# Side-chain replacements in a minibinder against BlaI

The target is the transcriptional regulator BlaI from Mycobacterium tuberculosis.

Target sequence: MAKLTRLGDLERAVMDHLWSRTEPQTVRQVHEALSARRDLAYTTVMTVLQRLAKKNLVLQIRDDRAHRYAPVHGRDELVAGLMVDALAQAEDSGSRQAALVHFVERVGADEADALRRALAELEAGHGNRPPAGAATET

Starting binder: SALGRVIDKLIDATPDFFRRLRELREEGKGMDPEELDDQIEFLQEQFLWDFLWLLYSDDFINSLLALGYSEGEIEDIIDAIIDAKVAEVDSN

This is the structural model for those sequences.
Amino acid sequence: MAKLTRLGDLERAVMDHLWSRTEPQTVRQVHEALSARRDLAYTTVMTVLQRLAKKNLVLQIRDDRAHRYAPVHGRDELVAGLMVDALAQAEDSGSRQAALVHFVERVGADEADALRRALAELEAGHGNRPPAGAATET
Amino acid sequence: SALGRVIDKLIDATPDFFRRLRELREEGKGMDPEELDDQIEFLQEQFLWDFLWLLYSDDFINSLLALGYSEGEIEDIIDAIIDAKVAEVDSN
């Protein structure tokens, strides 16, 4: 069940690199970035990127000279999805709410403040913006 | 059979790749070495992508499931085949 979303150490390093970039990356760019800390074969990086694409975590963008790879979701979206999946393991809404309270108790002050701000923005924006995909200020 | 057709494609893909690799190296003898390396890496990338798609195809996976392999066993088989192919590509 949750095995699908677990990343190995190298897969995580590749995803971290892709998330740190604004542009899609070639195998060579990923290999160069990761080789500072790891002794990696070029073909190992190729197959990691390709397996991540099969897992739908990365999108291959075809190109005549070198294919490029970009994350399907931002880091925040992936982490949010994992959190939602973990909460879905709760038996009911009451248990899910209890799990959220325990999670909030365990996060640091910075994360708790970020959650507070995010909830405030969603509540203010919900009152002012249509659900048609508008991200708005409030 | 669906499995047999996938296996035939997997068997044929490697000789085709090495033939194309040999042709590229012959044609590239007057080429800038860095440019030749880029083209070789692109050929490798296309080959491994197509090879991986065959292994993760519905025809391959569903055929192995029908033969009684578990999902975990199928993943182990695919990983072993990919690792062997990567080693073969690296050695050439």
């Amino acid at each position: 069940m949750a095995k699908l979303t677990r990343l190995g150490d190298l897969e995580r390093a590749v995803m971290d690199h892709l998330w740190s970039r604004t542009e899609p990356q070639t195998v060579r760019q990923v290999h160069e970035a990761l080789s500072a800390r790891r002794d990696l074969a070029y073909t190992t990086v190729m197959t990691v990127l390709q397996r991540l694409a099969k897992k739908n975590l990365v999108l291959q963008i075809r190109d005549d000279r070198a294919h490029r790879y970009a994350p399907v979701h931002g880091r925040d979206e992936l982490v949010a999805g994992l959190m939602v999946d973990a909460l879905a393991q709760a038996e009911d809404s009451g248990s899910r709410q209890a799990a959220l309270v325990h999670f909030v108790e365990r996060v640091g002050a910075d994360e708790a403040d970020a959650l507070r701000r995010a909830l405030a923005e969603l509540e203010a924006g919900h009152g002012n913006r249509p659900p048609a995909g508008a991200a708005t200020e409030t | 059979s669906a499995l047999g057709r996938v296996i035939d494609k997997l068997i044929d893909a490697t000789p085709d790749f090495f033939r194309r690799l040999r042709e590229l190296r012959e044609e590239g003898k007057g080429m800038d070495p860095e440019e030749l390396d880029d083209q070789i890496e692109f050929l490798q990338e296309q080959f491994l992508w197509d090879f991986l798609w065959l292994l993760y195809s519905d025809d391959f996976i569903n055929s192995l499931l029908a033969l009684g392999y578990s999902e975990g066993e199928i993943e182990d088989i695919i990983d072993a085949i990919i690792d062997a192919k990567v080693a073969e590509v690296d050695s050439n």

All structures and binding outcomes here are model predictions, and experiments might show something different.

## F42L + L48F + V86E

Problem: How does the starting binder fare with F42L + L48F in helix 2 and V86E in helix 4?

Solution: The variant scores about level with the start, which remains the parent. Originally, binder F42 lies against target loop residues D64 to H67, V86 meets target T43 and T47, and L48 only grazes BlaI. The variant cannot be placed reliably, so contacts do not explain the tie.

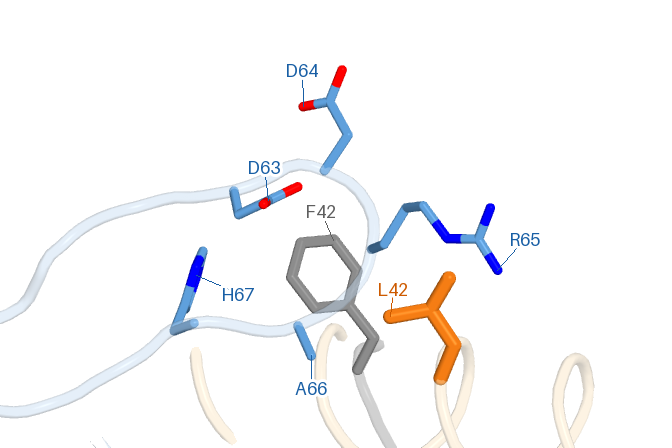
F42L beside target D63 to H67, with the old side chain gray, the new one orange and target residues blue. Here and below, any dashes link polar atoms that lie close in one sampled model; only those that persist from model to model count as bonds in the text.

## Q44M + L48F + L52E

Problem: What does Q44M + L48F + L52E, all in helix 2, do?

Solution: It scores above the parent and takes its place. Binder F48 rests on target T43 and T47, where leucine made little contact. M44 and E52 keep their predecessors' partners, target M46 and Q50 respectively. The larger ring plausibly fills space against the target helix, though no replacement can be credited alone.

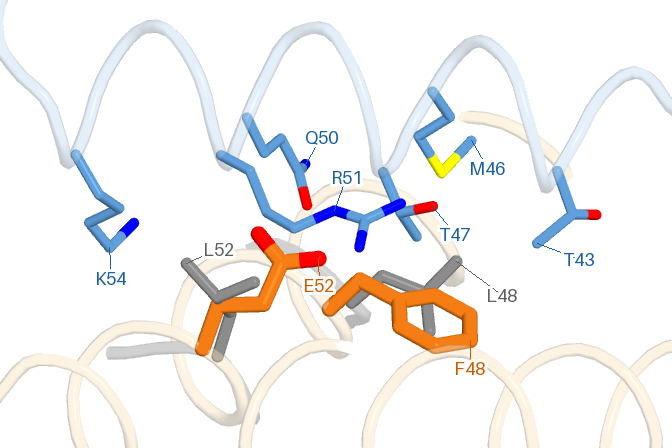
L48F + L52E with target T43, M46, T47, Q50, R51 and K54.

## E52Q + E71A

Problem: What follows when E52Q + E71A removes a negative charge from each of helices 2 and 4?

Solution: The pair is computed to be neutral, and the parent stays. Binder Q52 hydrogen-bonds to target Q50 and touches T47, while binder position 71 remains peripheral. The pose shifts and salt bridges to target R28 and R65 disappear, perhaps offsetting the gains.

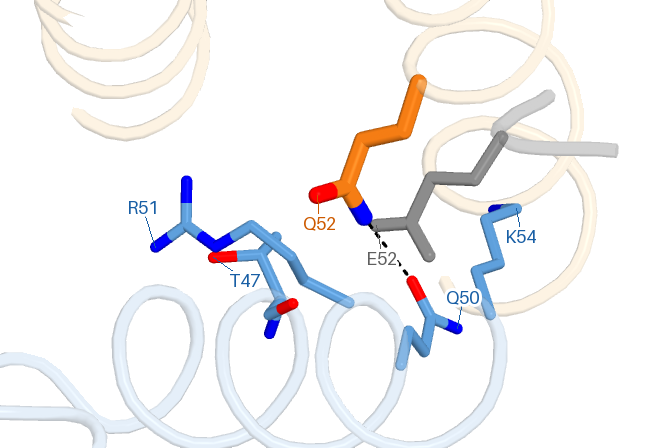
E52Q with target T47, Q50, R51 and K54.

## F42Y + F48S + I82S

Problem: How does the binder respond to three new hydroxyl groups, F42Y + F48S + I82S?

Solution: It scores far below the parent and has no dependable pose. In the parent, F48 and helix 4's I82 together cover target T43, T47 and R51. Serines are probably too small to supply that packing, although tyrosine at binder position 42 may also contribute.

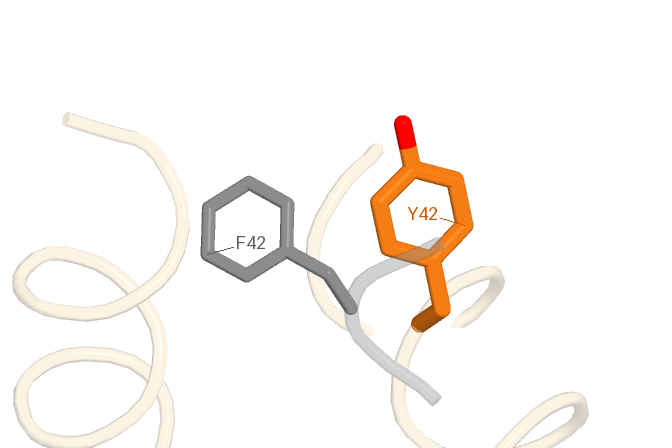
F42Y, with the parent laid onto the variant's pose.

## E45V + W49E + I82S

Problem: Where does E45V + W49E + I82S stand against the parent?

Solution: It scores far below, with its placement unresolved. The parent's E45 hydrogen-bonds to target Y69, and its W49 spreads over target Q50, A53, K54 and Q60. Valine cannot make that side-chain bond and glutamate lacks the broad ring, but neither likely cost can be separated from I82S.

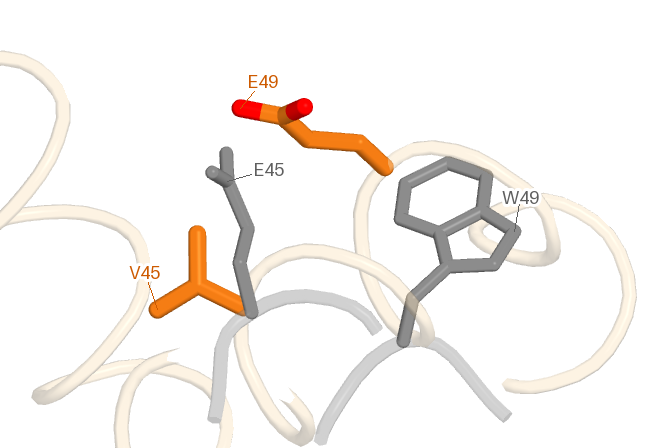
E45V + W49E, with the parent superimposed on the variant.

## E41L + E45T + I82Q

Problem: What is the effect of E41L + E45T in helix 2 together with I82Q?

Solution: The set is computed to be strongly unfavorable, and its new contacts are uncertain. Leucine cannot keep binder E41's salt bridge to target R28, threonine may not reach target Y69, and glutamine brings polarity where isoleucine provided packing. Any of these could matter.

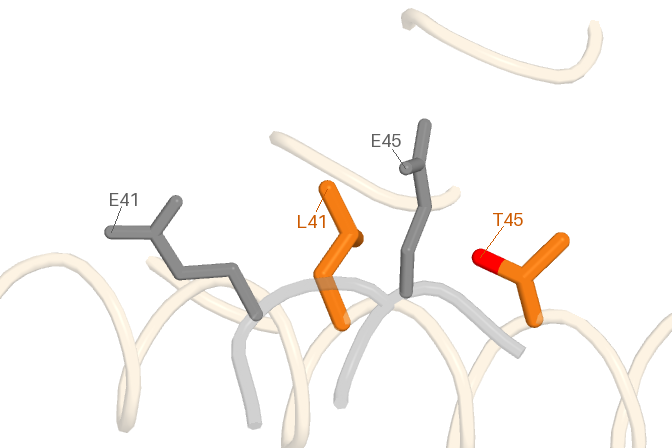
E41L + E45T, with the parent overlaid on the new pose.

## W53S

Problem: What happens when W53S shrinks a side chain in helix 2?

Solution: The variant scores above the parent and is carried forward. Tryptophan leaned on target K54, whereas serine hydrogen-bonds to it. This lone replacement accounts for the gain, suggesting that a small polar partner suits the lysine better than a bulky ring here.

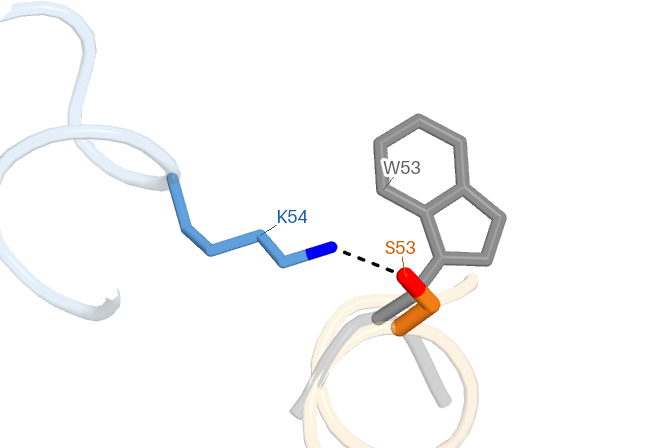
W53S beside target K54.

## W49Q + E75Y

Problem: How does W49Q + E75Y, spanning helices 2 and 4, compare?

Solution: It scores far below the parent. Binder Q49 hydrogen-bonds to target Q60 but gives up tryptophan's extensive packing. Y75 touches target K3 in place of glutamate's salt bridge to target K55. One hydrogen bond seems poor compensation for the ring, though both replacements may share the blame.

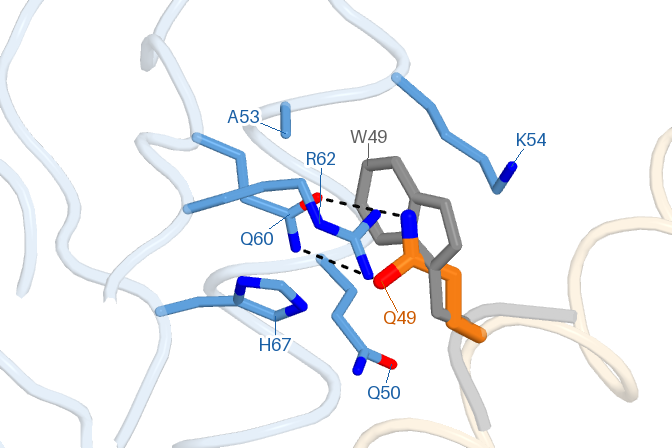
W49Q with target Q50, A53, K54, Q60, R62 and H67.

## F42S + V86Y

Problem: What comes of removing one ring and adding another with F42S + V86Y?

Solution: The exchange is computed to be highly unfavorable. The parent's F42 contacts target D64 and H67, and its V86 sits against target T43 and T47. Serine may leave a gap and tyrosine may crowd the threonines, but there is no trustworthy pose to check either idea.

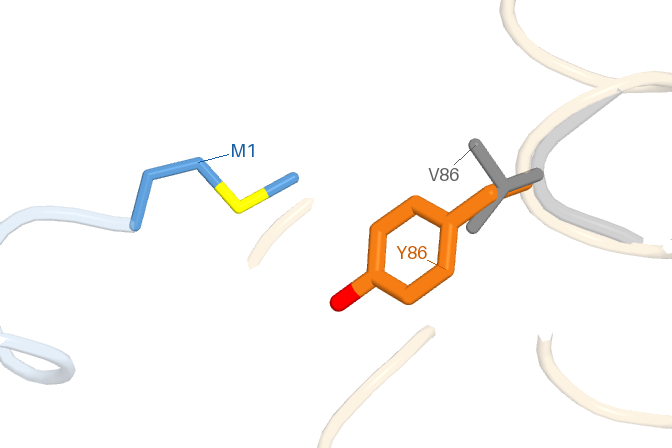
V86Y and target M1, with the parent laid onto the new pose.

## F48H + D83E

Problem: How does F48H fare alongside D83E in helix 4?

Solution: Together they score far below the parent, without a reliable placement. Histidine is more polar than the phenylalanine that covered target T43 and T47, and may suit their methyl groups less well. D83E keeps the charge that paired with target R51, but its extra length could also matter.

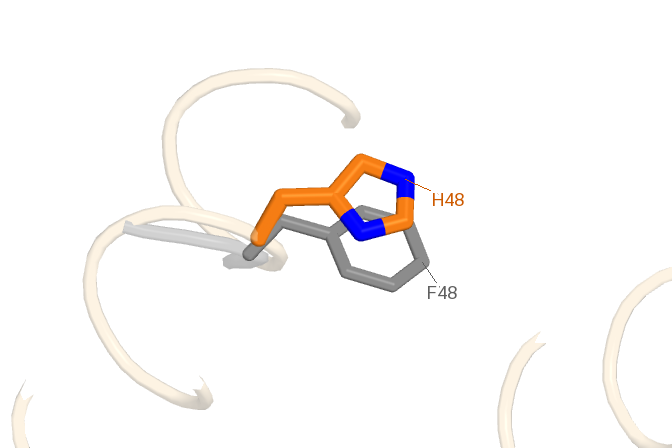
F48H, with the parent superimposed on the variant's pose.

## D38E + Q46E

Problem: What do two new glutamates in helix 2, D38E + Q46E, bring?

Solution: They are computed to be favorable, and this variant becomes the parent. Binder position 38 switches its salt bridge from target R28 to R65. Position 46, previously without a steady partner, now pairs with target R62 and hydrogen-bonds to H67. Both acids appear to complement this arginine-bearing loop, though their separate shares are unknown.

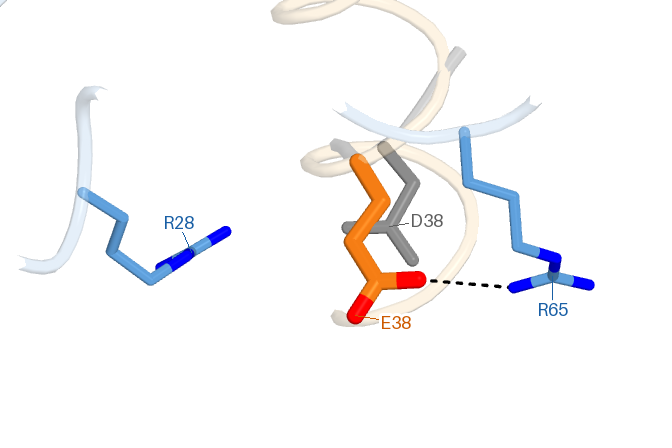
D38E with target R28 and R65.

## D90N

Problem: What does swapping an acid for its amide, D90N, do at the end of helix 4?

Solution: The variant scores about the same as the parent and is not kept. Either side chain hydrogen-bonds to target T43, so that contact does not seem to need a charge.

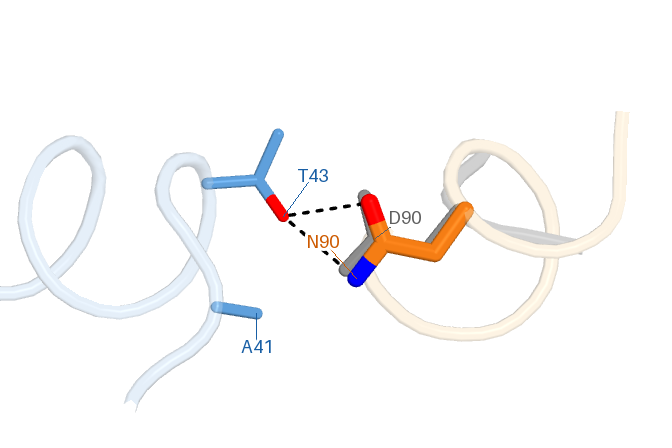
D90N beside target A41 and T43.

## E34D + E45F

Problem: How does helix 2 respond to E34D + E45F?

Solution: The variant scores far below the parent. Binder position 34 has no steady contact before or after. F45 still lies against target M46 and H67, but glutamate's hydrogen bonds to target Y69 and Q50 vanish, as does binder F42's loop packing. This points to position 45, where bulk apparently cannot substitute for polar bonding, although E34D is not ruled out.

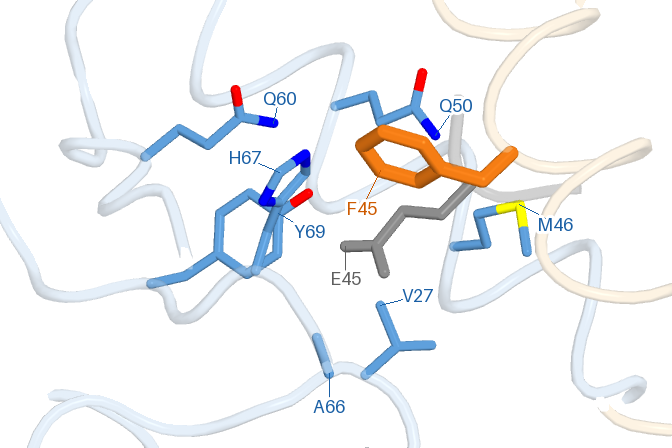
E45F with target V27, M46, Q50, Q60, A66, H67 and Y69.

## F42D + E75D

Problem: Where do two aspartates, F42D + E75D, leave the binder?

Solution: It scores slightly below the parent. D42 loses the ring's contacts with target D64, R65 and H67, while D75 keeps the salt bridge to target K55. Bonds to target Y69 and R62 also go. The small penalty suggests that the ring at binder position 42 is not indispensable.

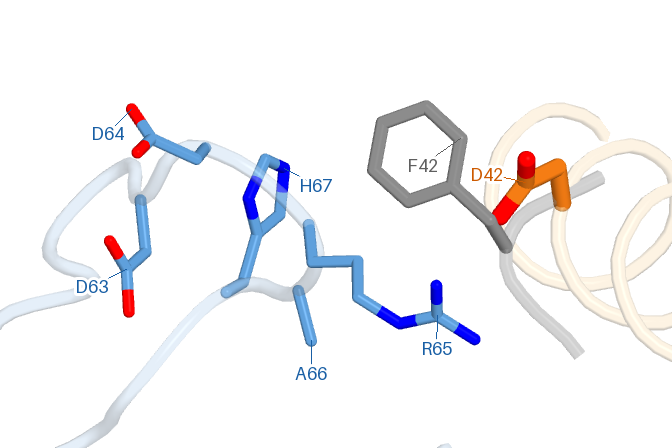
F42D with target D63 to H67.

## E41W

Problem: What results from placing a large ring in helix 2 with E41W?

Solution: It is computed to be roughly neutral, so E41 stays. Tryptophan keeps the contact with target Y42 but forfeits the salt bridge to R28. That bridge may be dispensable, or gains elsewhere, such as binder E71 pairing with target K3, may compensate.

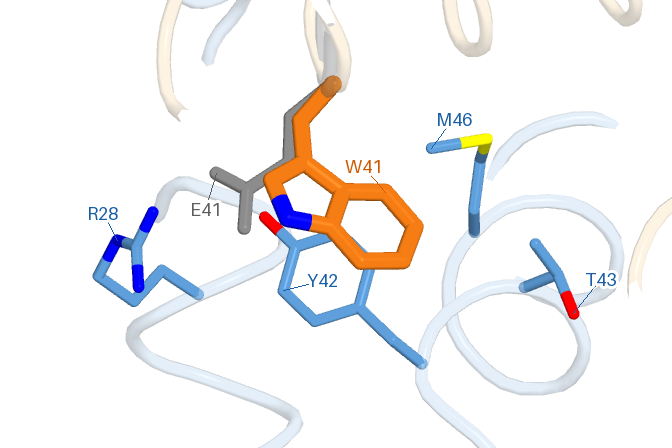
E41W with target R28, Y42, T43 and M46.

## F42D + W49N

Problem: How does F42D fare when its companion is W49N?

Solution: This pair is computed to be strongly unfavorable. The binder shifts, with D42 bonding to target R62 and H67, and N49 to target K54. Tryptophan's broad packing is gone, along with binder E41's contacts. Since F42D + E75D costs little on the same parent, losing W49 is the likelier cause.

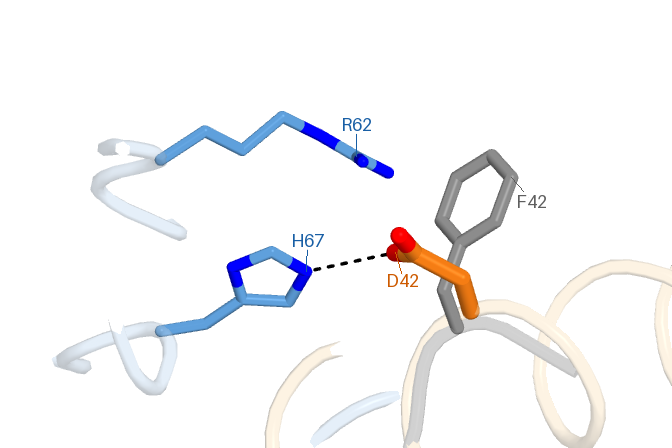
F42D with target R62 and H67, the parent laid onto the new pose.

## E52Q

Problem: What does E52Q do on its own?

Solution: It scores on a par with the parent, which is retained. Glutamate simply rested on target Q50, whereas glutamine adds hydrogen bonds to Q50 and the backbone of target T47 and R51. Salt bridges to target K55 and R51 are lost elsewhere, possibly cancelling the benefit.

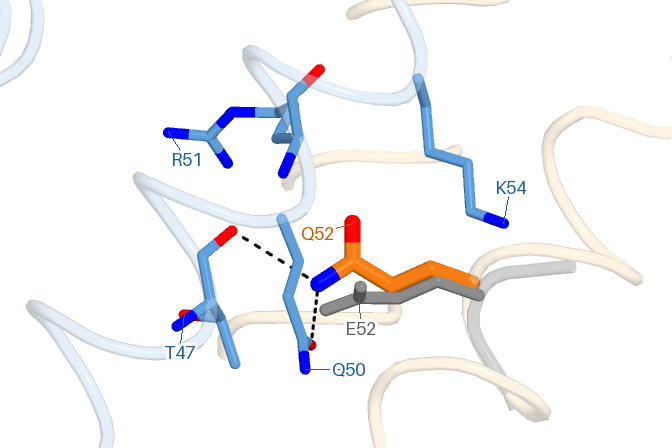
E52Q among target T47, Q50, R51 and K54.

## What BlaI asks of a binder

The best design carries D38E + Q44M + Q46E + L48F + L52E + W53S. It scores far above the start, and its interface is predicted with confidence.

Final sequence: SALGRVIDKLIDATPDFFRRLRELREEGKGMDPEELDEQIEFLMEEFFWDFESLLYSDDFINSLLALGYSEGEIEDIIDAIIDAKVAEVDSN

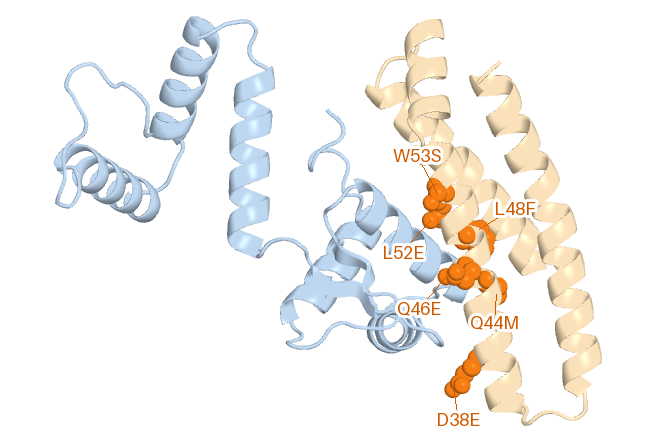
The whole final complex, with BlaI pale blue, the binder pale orange and side chains that differ from the start as orange spheres.

The predictions favor an interface carried by helix 2, with large nonpolar side chains at its center. Binder W49 spans target Q50, A53, K54 and Q60, while M44 and F48 cover target T43, M46 and T47, supported by I82 and V86 from helix 4. Within this patch, glutamate is favored at binder position 45, where it reaches target Y69.

Around the center, the predictions favor acids facing BlaI's basic residues: binder E38 with target R65, E46 with R62, E75 with K55, and D79 and D83 with R51. Serine is preferred to tryptophan at binder position 53. There is latitude elsewhere, as the binder tolerates tryptophan at 41, glutamine at 52 and asparagine at 90.

The predictions argue against smaller polar residues at binder positions 48 and 49, polar ones at 82, and giving up E45. Every variant with such a replacement scores far below its parent, though each also carries other changes.